An antibody Fv against a YgjP-like metallopeptidase domain

The surface covered by this antibody centres on one face of a helix, where small and nonpolar side chains lie among charged ones. A loop rich in lysine and tyrosine borders it, as does a short, partly hydrophobic patch. The target is a YgjP-like metallopeptidase domain-containing protein from Bacteria candidate phyla.

Target sequence: MGFKENKEKALALITSRIAYFNKIYKYKYKKFAIKKQKTIWGSCSKKGNLNFNYKLIFLPTELLDYVIVHELCHLKEFNHSKKYWDLVEKAIPNYKILRKQARRFVIKSH

Starting Fv: VH: DVKLVESGGGLVKLGGSLKLSCAASGFDFEYYIMSWVRQTPEKRLELVATIYGPSSDTYHPDTMKGRFTISRDNAKNTLYLQMSSLKSEDTALYYCARVGPGPALEFDYWGQGTTLTVSS VL: DVVMTQTPLSLPVSLGDPASISCRSSQSLLYLDGNTLLHWYLQKPGQSPKLLIYKASKRASGVPDKFSGSGSGTDFTLKISRVEAEDQGVYFCSQSLSVNYTFGGGTKLEIK

This is the structural model for those sequences.
Amino acid sequence: MGFKENKEKALALITSRIAYFNKIYKYKYKKFAIKKQKTIWGSCSKKGNLNFNYKLIFLPTELLDYVIVHELCHLKEFNHSKKYWDLVEKAIPNYKILRKQARRFVIKSH
Amino acid sequence: DVKLVESGGGLVKLGGSLKLSCAASGFDFEYYIMSWVRQTPEKRLELVATIYGPSSDTYHPDTMKGRFTISRDNAKNTLYLQMSSLKSEDTALYYCARVGPGPALEFDYWGQGTTLTVSS
Amino acid sequence: DVVMTQTPLSLPVSLGDPASISCRSSQSLLYLDGNTLLHWYLQKPGQSPKLLIYKASKRASGVPDKFSGSGSGTDFTLKISRVEAEDQGVYFCSQSLSVNYTFGGGTKLEIK
Repeated sequence: MGFKENKEKALALITSRIAYFNKIYKYKYKKFAIKKQKTIWGSCSKKGNLNFNYKLIFLPTELLDYVIVHELCHLKEFNHSKKYWDLVEKAIPNYKILRKQARRFVIKSH
Repeated sequence: DVKLVESGGGLVKLGGSLKLSCAASGFDFEYYIMSWVRQTPEKRLELVATIYGPSSDTYHPDTMKGRFTISRDNAKNTLYLQMSSLKSEDTALYYCARVGPGPALEFDYWGQGTTLTVSS
Repeated sequence: DVVMTQTPLSLPVSLGDPASISCRSSQSLLYLDGNTLLHWYLQKPGQSPKLLIYKASKRASGVPDKFSGSGSGTDFTLKISRVEAEDQGVYFCSQSLSVNYTFGGGTKLEIK
């Protein structure tokens, strides 16, 4: 099953999880795009443009959630400072374990 | 409290058009997935359309494509359903429903519904 | 499309008796994240549907523990341990595995 067939599910699932975490963070965003990329799970530009790989729908929920939170927190802190990781920890207390797992899937959002 | 209030239903001639509205309050409307679900006179529930977050991307089942258009005005916290080329089988009670923020995507809140009757 | 089949269509019960409603899907509702994407809604007379059970077995907020959901794969059951007058209405199962949500035909529960 390819990009076209899974884009609808990705849009639904990612929208739902962003709404969940944004009850905690309350960050504003205009939109995100669903991308077909081989090595990147998500990204956030300096202008706050969010992108997510459609293949996120095949990951365990906690790893999907980690990727979403990782990019959402870039709406507030664009670098990977201690302040940034403190924001991530608010929603994902075990982020260090999940970060290690996510490196195996080549997430290059920073 | 989450509140969804539909309006705009009524009696419409075969082949006619009508626009339904759903006023939302009690949550950050623009970030939630919203759907229209209708209930036929036989009490069957059917998805009509879905609209996603701030991007306003949409989904319509194949049976609904071309005749019904879901839209939203996030500044007014209002969901819409534009219906055209109405048929007798479109007679139903139309509900506005919110998709919950969980990974299972269940409908967590429904409005009271607004009735559309299509007459010959 | 995922076809949802409910039985029975009509369920008369005596006050205080247990009730059981069956739902069957045309394909497994187990998603890759381990969640079972089967939900139950109750539509009381003159009211809109309200979420009762989600993810096959999780009670929605405010739903008493006399309601329980079970099942996996394609076969699901909703049980009510002791039926009361306020439990009357139409019960619907639904799947969210597909973005094209589909619903069972409904089970009307009545006190006889």

All structures and binding effects described here are model predictions, and none is an experimental observation. Binder residues are marked VH or VL, and numbering runs sequentially along each chain. Each round tests one or more swaps against the baseline, the best design so far.

Round 1 makes the swap VH Y31K in CDR-H1, where the tyrosine rests against target Lys28 and Tyr29. The variant is far inferior by the score. It cannot be placed reliably on the target, perhaps because lysine gives up the ring and brings positive charge to a loop already rich in it.

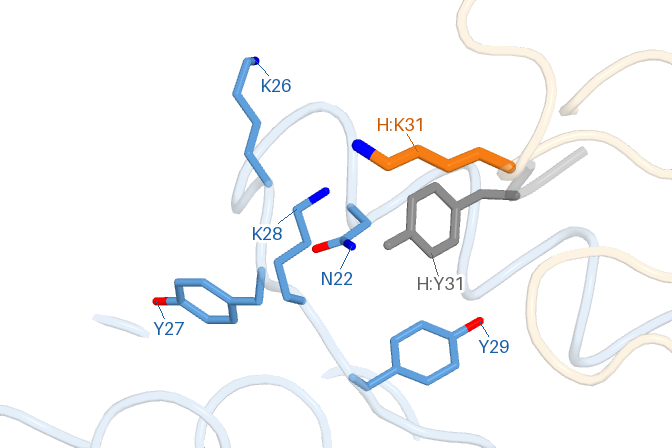
VH Y31K near target Lys28 and Tyr29, with the old side chain gray, the new one orange and target residues blue. Here and below, any dashes link polar atoms that lie close in one sampled model; a bond that most other predictions lack is treated as absent in the text.

Round 2 tries VH P54T, replacing a CDR-H2 proline that lies against target Tyr29 and Lys30. By the score, this is far inferior to the baseline. No dependable binding geometry emerges; the proline ring may help hold CDR-H2 in a shape that fits the target loop.

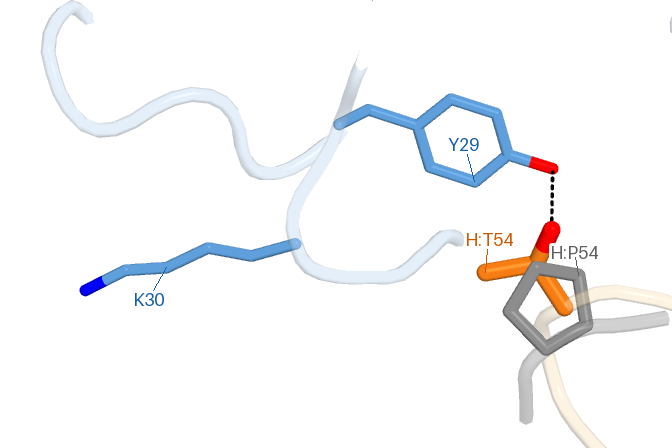
VH P54T beside target Tyr29 and Lys30.

Round 3 pairs VH S55T with VH P103G. The serine touches target Lys31, and the proline, in CDR-H3, meets target Arg17. The pair proves far inferior by the score. VH Thr55 touches target Phe32, while the backbones of VH Gly103 and Gly102 hydrogen-bond to target Ser16 and Arg17, respectively. VH Pro101 loses its bonds to both. A more flexible CDR-H3 could be responsible, although neither swap is tested alone.

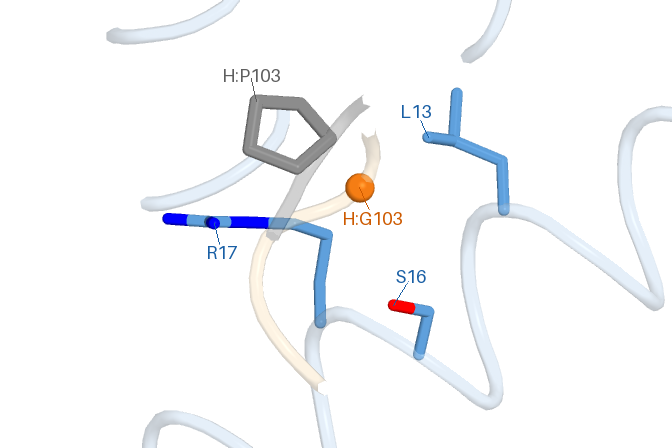
VH P103G with target Leu13, Ser16 and Arg17.

Round 4 introduces VH Y31W at the tyrosine that contacts target Lys28 and Tyr29. Tryptophan is far inferior by the score and yields no trustworthy complex. An aromatic ring is apparently insufficient, so the site may depend on the particular size and shape of tyrosine.

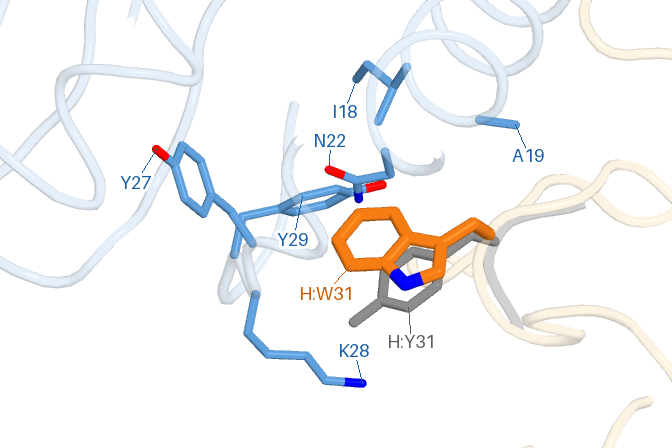
VH Y31W with target Ala19, Asn22, Lys28 and Tyr29.

Round 5 alters CDR-L3 through VL L97Y and VL V99H. The leucine backbone hydrogen-bonds to target Lys9, and the valine sits against target Glu8. The result is far inferior by the score. Its placement is uncertain, leaving crowding of the helix by two added rings as only a possibility.

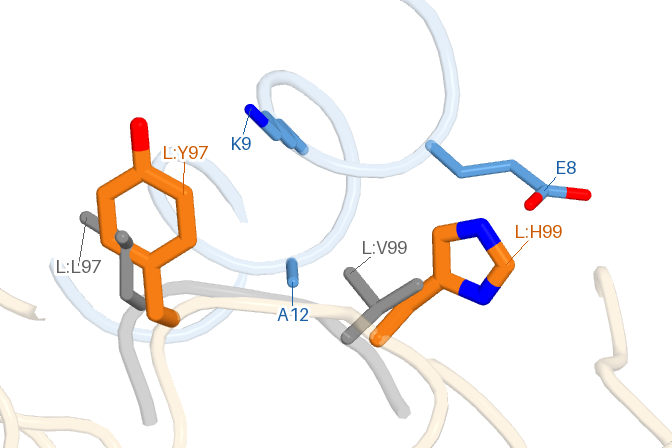
VL L97Y and V99H near target Glu8, Lys9 and Ala12.

Round 6 tests VL L32I in CDR-L1, where leucine leans on target Phe58. The swap is superior by the score and enters the baseline. Isoleucine keeps the same partner, while VH Tyr31 loses contact with target Lys28. Branching nearer the backbone may suit this hydrophobic spot, but the contacts do not explain the gain.

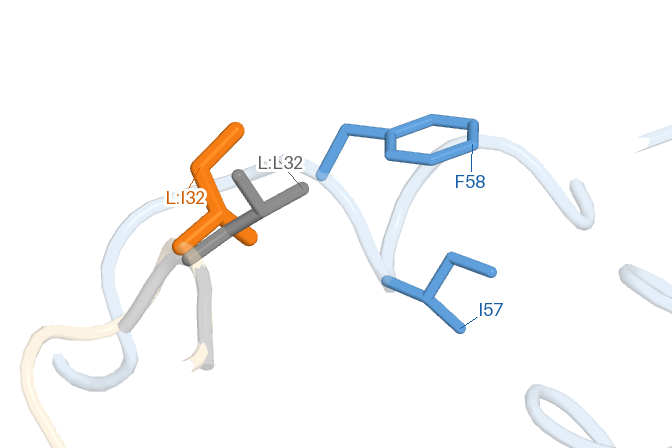
VL L32I beside target Ile57 and Phe58.

Round 7 combines VH Y31M and VL V99K, whose original residues now touch target Tyr29 and Glu8, respectively. The combination is far inferior by the score, with no reliable arrangement on the target. Lysine might have paired with the glutamate, but any such benefit is hidden. Losing VH Tyr31 is a plausible cause given the earlier swaps there, though either change could contribute.

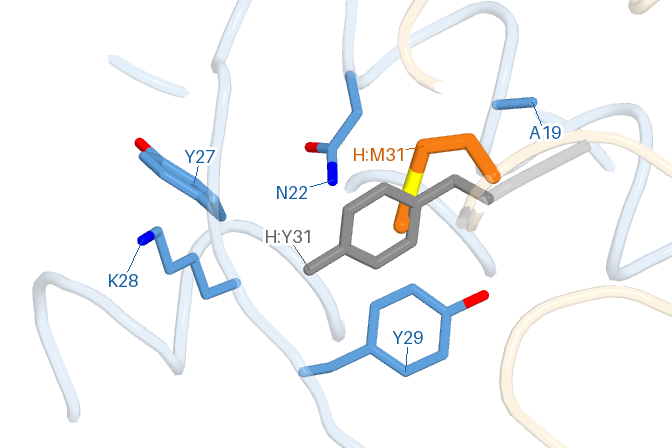
VH Y31M, laid onto the earlier design's pose, near target Lys28 and Tyr29.

Round 8 brings together VH Y59F, VL D33N and VL L37D. The tyrosine contacts target Glu8, the aspartate hydrogen-bonds to target Thr61, and the leucine only grazes target Lys9. This design is superior by the score, and all three swaps are carried forward.

VL Asp37 forms a salt bridge with target Lys9, and VH Phe59 stays against target Glu8. VL Asn33 gives up the hydrogen bond and just brushes target Ile57 and Leu59, while VL Tyr31 trades a hydrogen bond to the target Ile57 backbone for packing against that residue. The new charge pair is a likely source of the gain, but its share is not isolated.

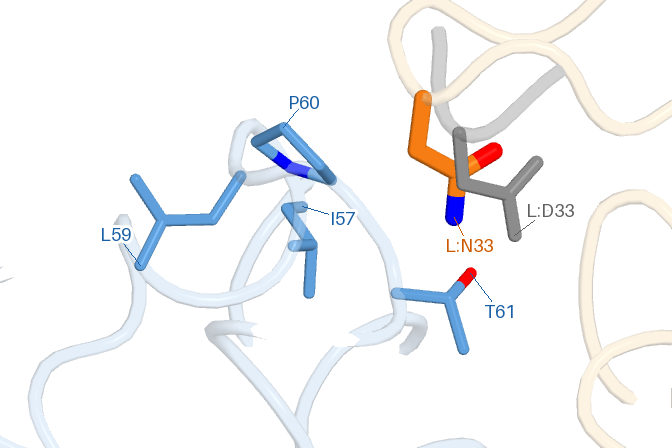
VL D33N with target Ile57, Leu59, Pro60 and Thr61.

Round 9 makes VH Y52F and VH S56H. The tyrosine covers target Leu11 and Ala12, whereas the serine has no lasting partner. The variant is about level by the score, and the baseline stands. Phenylalanine covers the same residues and histidine remains unengaged, suggesting that this nonpolar patch needs the ring more than its hydroxyl.

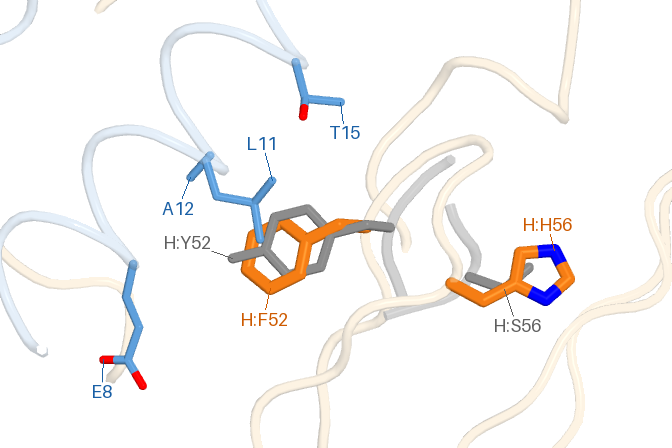
VH Y52F and S56H with target Leu11, Ala12 and Thr15.

Round 10 introduces VH P54Y, VH P101Y and VL L97W. The first proline touches target Tyr29 and Lys30; the second contacts target Tyr20 and bonds through its backbone to target Ser16 and Arg17. The leucine backbone bonds to target Lys9. By the score, the trio is far inferior.

Those backbone bonds nevertheless survive. VH Tyr54 hydrogen-bonds to the target Tyr29 backbone, VH Tyr101 reaches target Lys23, and VL Trp97 meets target Met1. VH Asp28 and Glu30 even gain salt bridges to target Lys26 and Lys28. The added contacts do not account for the outcome, which may reflect the loss of two loop-stiffening prolines.

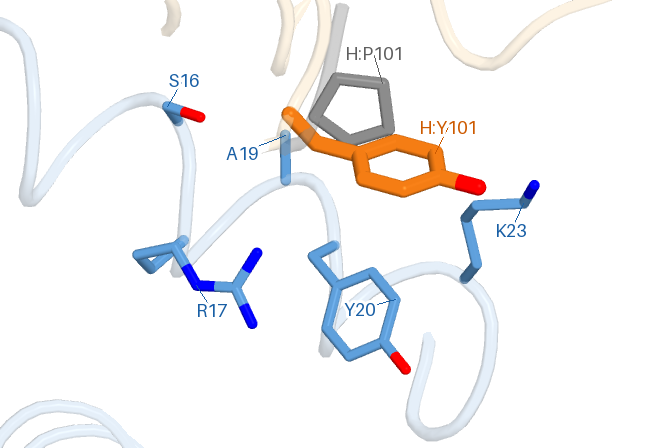
VH P101Y with target Ser16, Arg17, Tyr20 and Lys23.

Round 11 applies VH G102A, VL I32L and VL D37G. In the baseline, the glycine backbone bonds to target Ser16, the isoleucine touches target Phe58, and the aspartate pairs with target Lys9. The design comes out far inferior by the score and has no credible docked position. Removing the carboxylate, undoing an earlier gain and restricting the CDR-H3 backbone could each play a part.

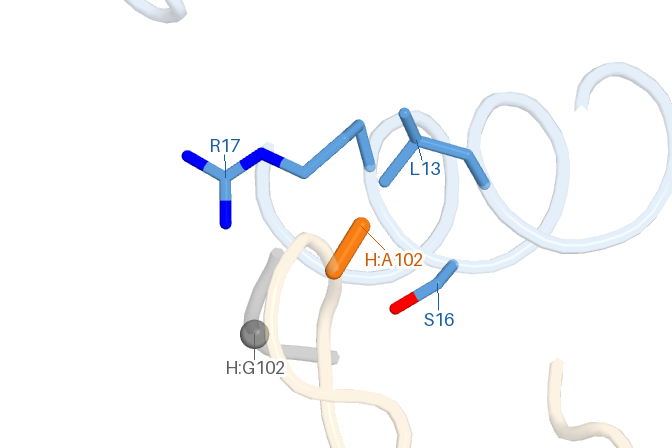
VH G102A, laid onto the earlier design's pose, with target Leu13, Ser16 and Arg17.

Round 12 tries VL Y31P and VL S98T. This tyrosine lies against target Lys9 and Ile57, and the serine makes no consistent contact. The pair is superior by the score and joins the baseline. Proline has no regular target partner and threonine only skims target Met1, but VL Asn35 gains a hydrogen bond to target Thr61. Proline may help indirectly by shaping CDR-L1, although the two swaps cannot be separated.

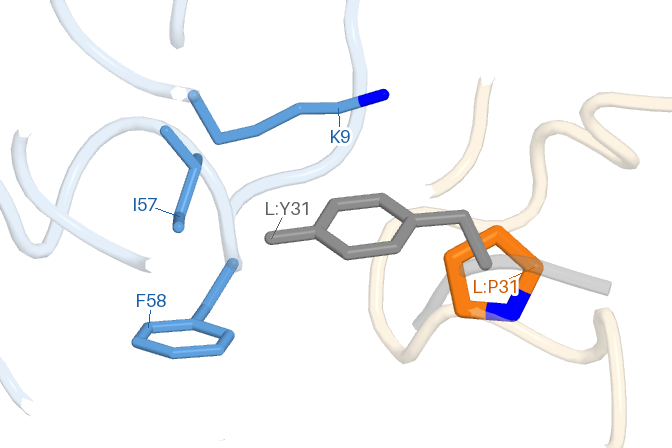
VL Y31P with target Lys9, Ile57 and Phe58.

Round 13 combines VH S55E with VH P103Q. The serine now shares a backbone-to-backbone hydrogen bond with target Lys30, and the proline touches target Arg17 and Thr61. The variant is inferior by the score. Glutamine keeps the proline's partners, while glutamate lies against target Lys30 and Lys31 with neither the backbone bond nor a salt bridge. VH Pro54 also loses target Lys30, so poorer seating of CDR-H2 may contribute.

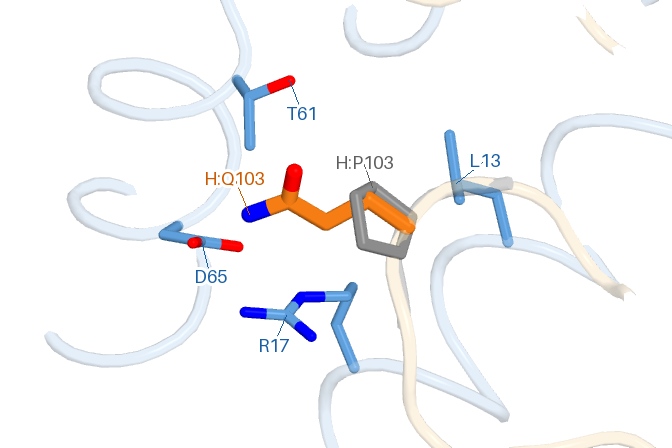
VH P103Q with target Leu13, Arg17, Thr61 and Asp65.

Round 14 makes VL N35I at the asparagine bonded to target Thr61. By the score, the design is essentially unchanged, and asparagine stays. Isoleucine makes only glancing contact with that threonine, implying that the hydrogen bond itself is worth little.

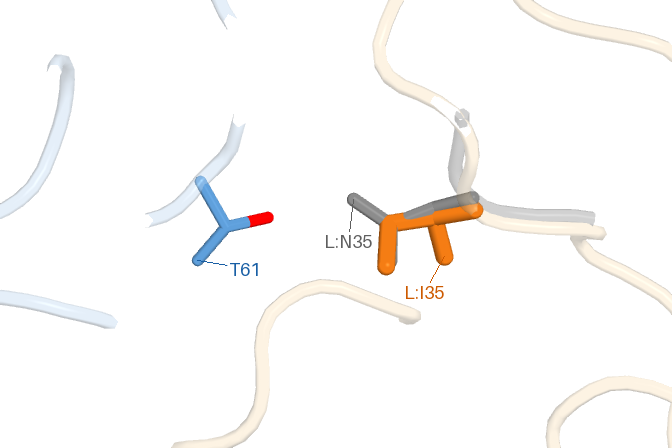
VL N35I beside target Thr61.

Round 15 tests VH S55G, VL I32G and VL D37Y. The old residues supply, in order, the backbone bond to target Lys30, the contact with target Phe58 and the salt bridge to target Lys9. Together the swaps are inferior by the score. VH Gly55 preserves its bond, but VL Gly32 loses its partner. VL Tyr37 merely rests against target Lys9, which VH Leu105 no longer touches. The losses around the VL swaps seem the likelier cause.

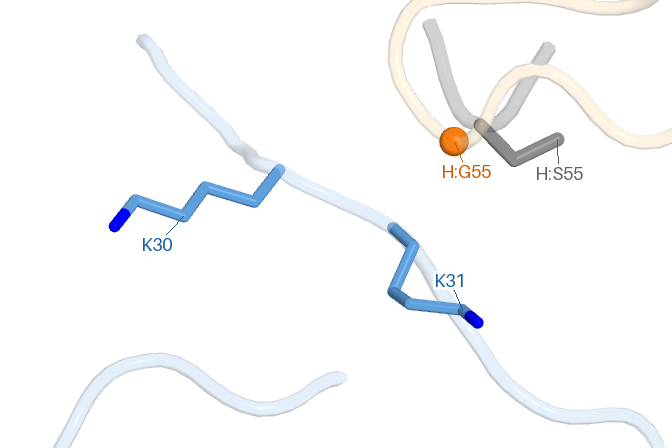
VH S55G beside target Lys30 and Lys31.

Round 16 introduces VL V99I where valine meets target Glu8. Isoleucine is inferior by the score. Its partner is the same, so the contacts offer no explanation, though limited room would fit the setbacks seen with every larger residue tried here.

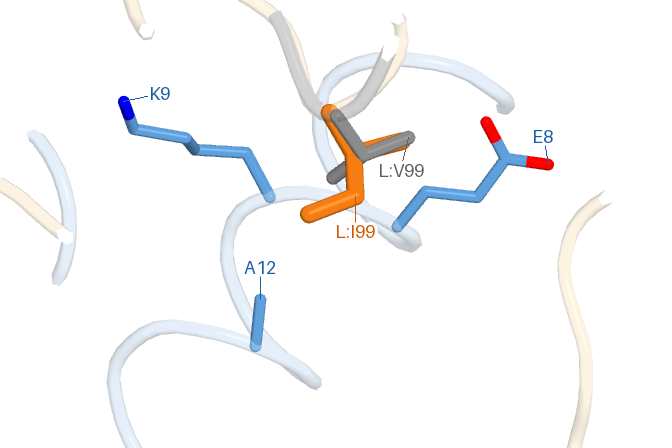
VL V99I with target Glu8, Lys9 and Ala12.

Round 17 tries VH G100R at a glycine whose backbone bonds to target Ser16. The swap is roughly neutral by the score and is not kept. Arginine retains the bond, and VH Ile33 gains contact with target Ser16. VH Pro101 loses its bond to that serine, and VH Tyr32 and Pro103 lose target Ala19 and Arg17, respectively. The position probably tolerates arginine because it works through its backbone.

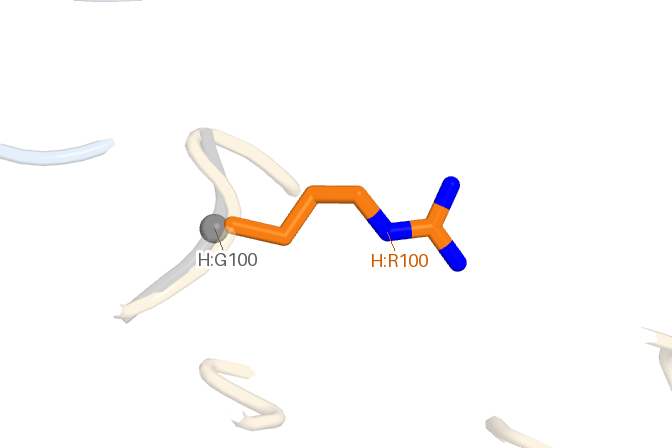
VH G100R, with no target residue near enough to be drawn.

The best design is the baseline from round 12, which is far superior to the start by the score and has a confidently predicted interface. It carries VH Y59F and VL Y31P, L32I, D33N, L37D and S98T.

Final Fv: VH: DVKLVESGGGLVKLGGSLKLSCAASGFDFEYYIMSWVRQTPEKRLELVATIYGPSSDTFHPDTMKGRFTISRDNAKNTLYLQMSSLKSEDTALYYCARVGPGPALEFDYWGQGTTLTVSS VL: DVVMTQTPLSLPVSLGDPASISCRSSQSLLPINGNTDLHWYLQKPGQSPKLLIYKASKRASGVPDKFSGSGSGTDFTLKISRVEAEDQGVYFCSQSLTVNYTFGGGTKLEIK

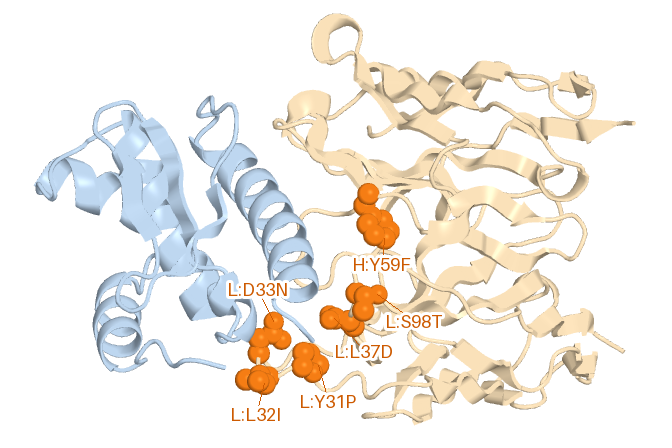
The whole final complex, with the target pale blue, the binder pale orange and side chains that differ from the start as orange spheres.

The predictions favor a binder that meets target Ser16 and Arg17 with backbone hydrogen bonds from VH Gly100, Pro101 and Gly102. Nonpolar VH Ile33 and Leu105 cover the helix around target Ala12, along with a ring at VH position 52, either tyrosine or phenylalanine. Against the lysine-rich target loop, they favor keeping VH Tyr31 and Pro54, with a small residue at VH position 55 preserving the backbone bond to target Lys30.

In VL, the preferred combination places aspartate at position 37 opposite target Lys9, isoleucine at 32 against target Phe58, and compact valine at 99 beside target Glu8. A hydrogen bond to target Thr61 appears optional. The predictions argue against replacing VH Tyr31, enlarging VL Val99 or exchanging the VH loop prolines, even when the replacement adds contacts.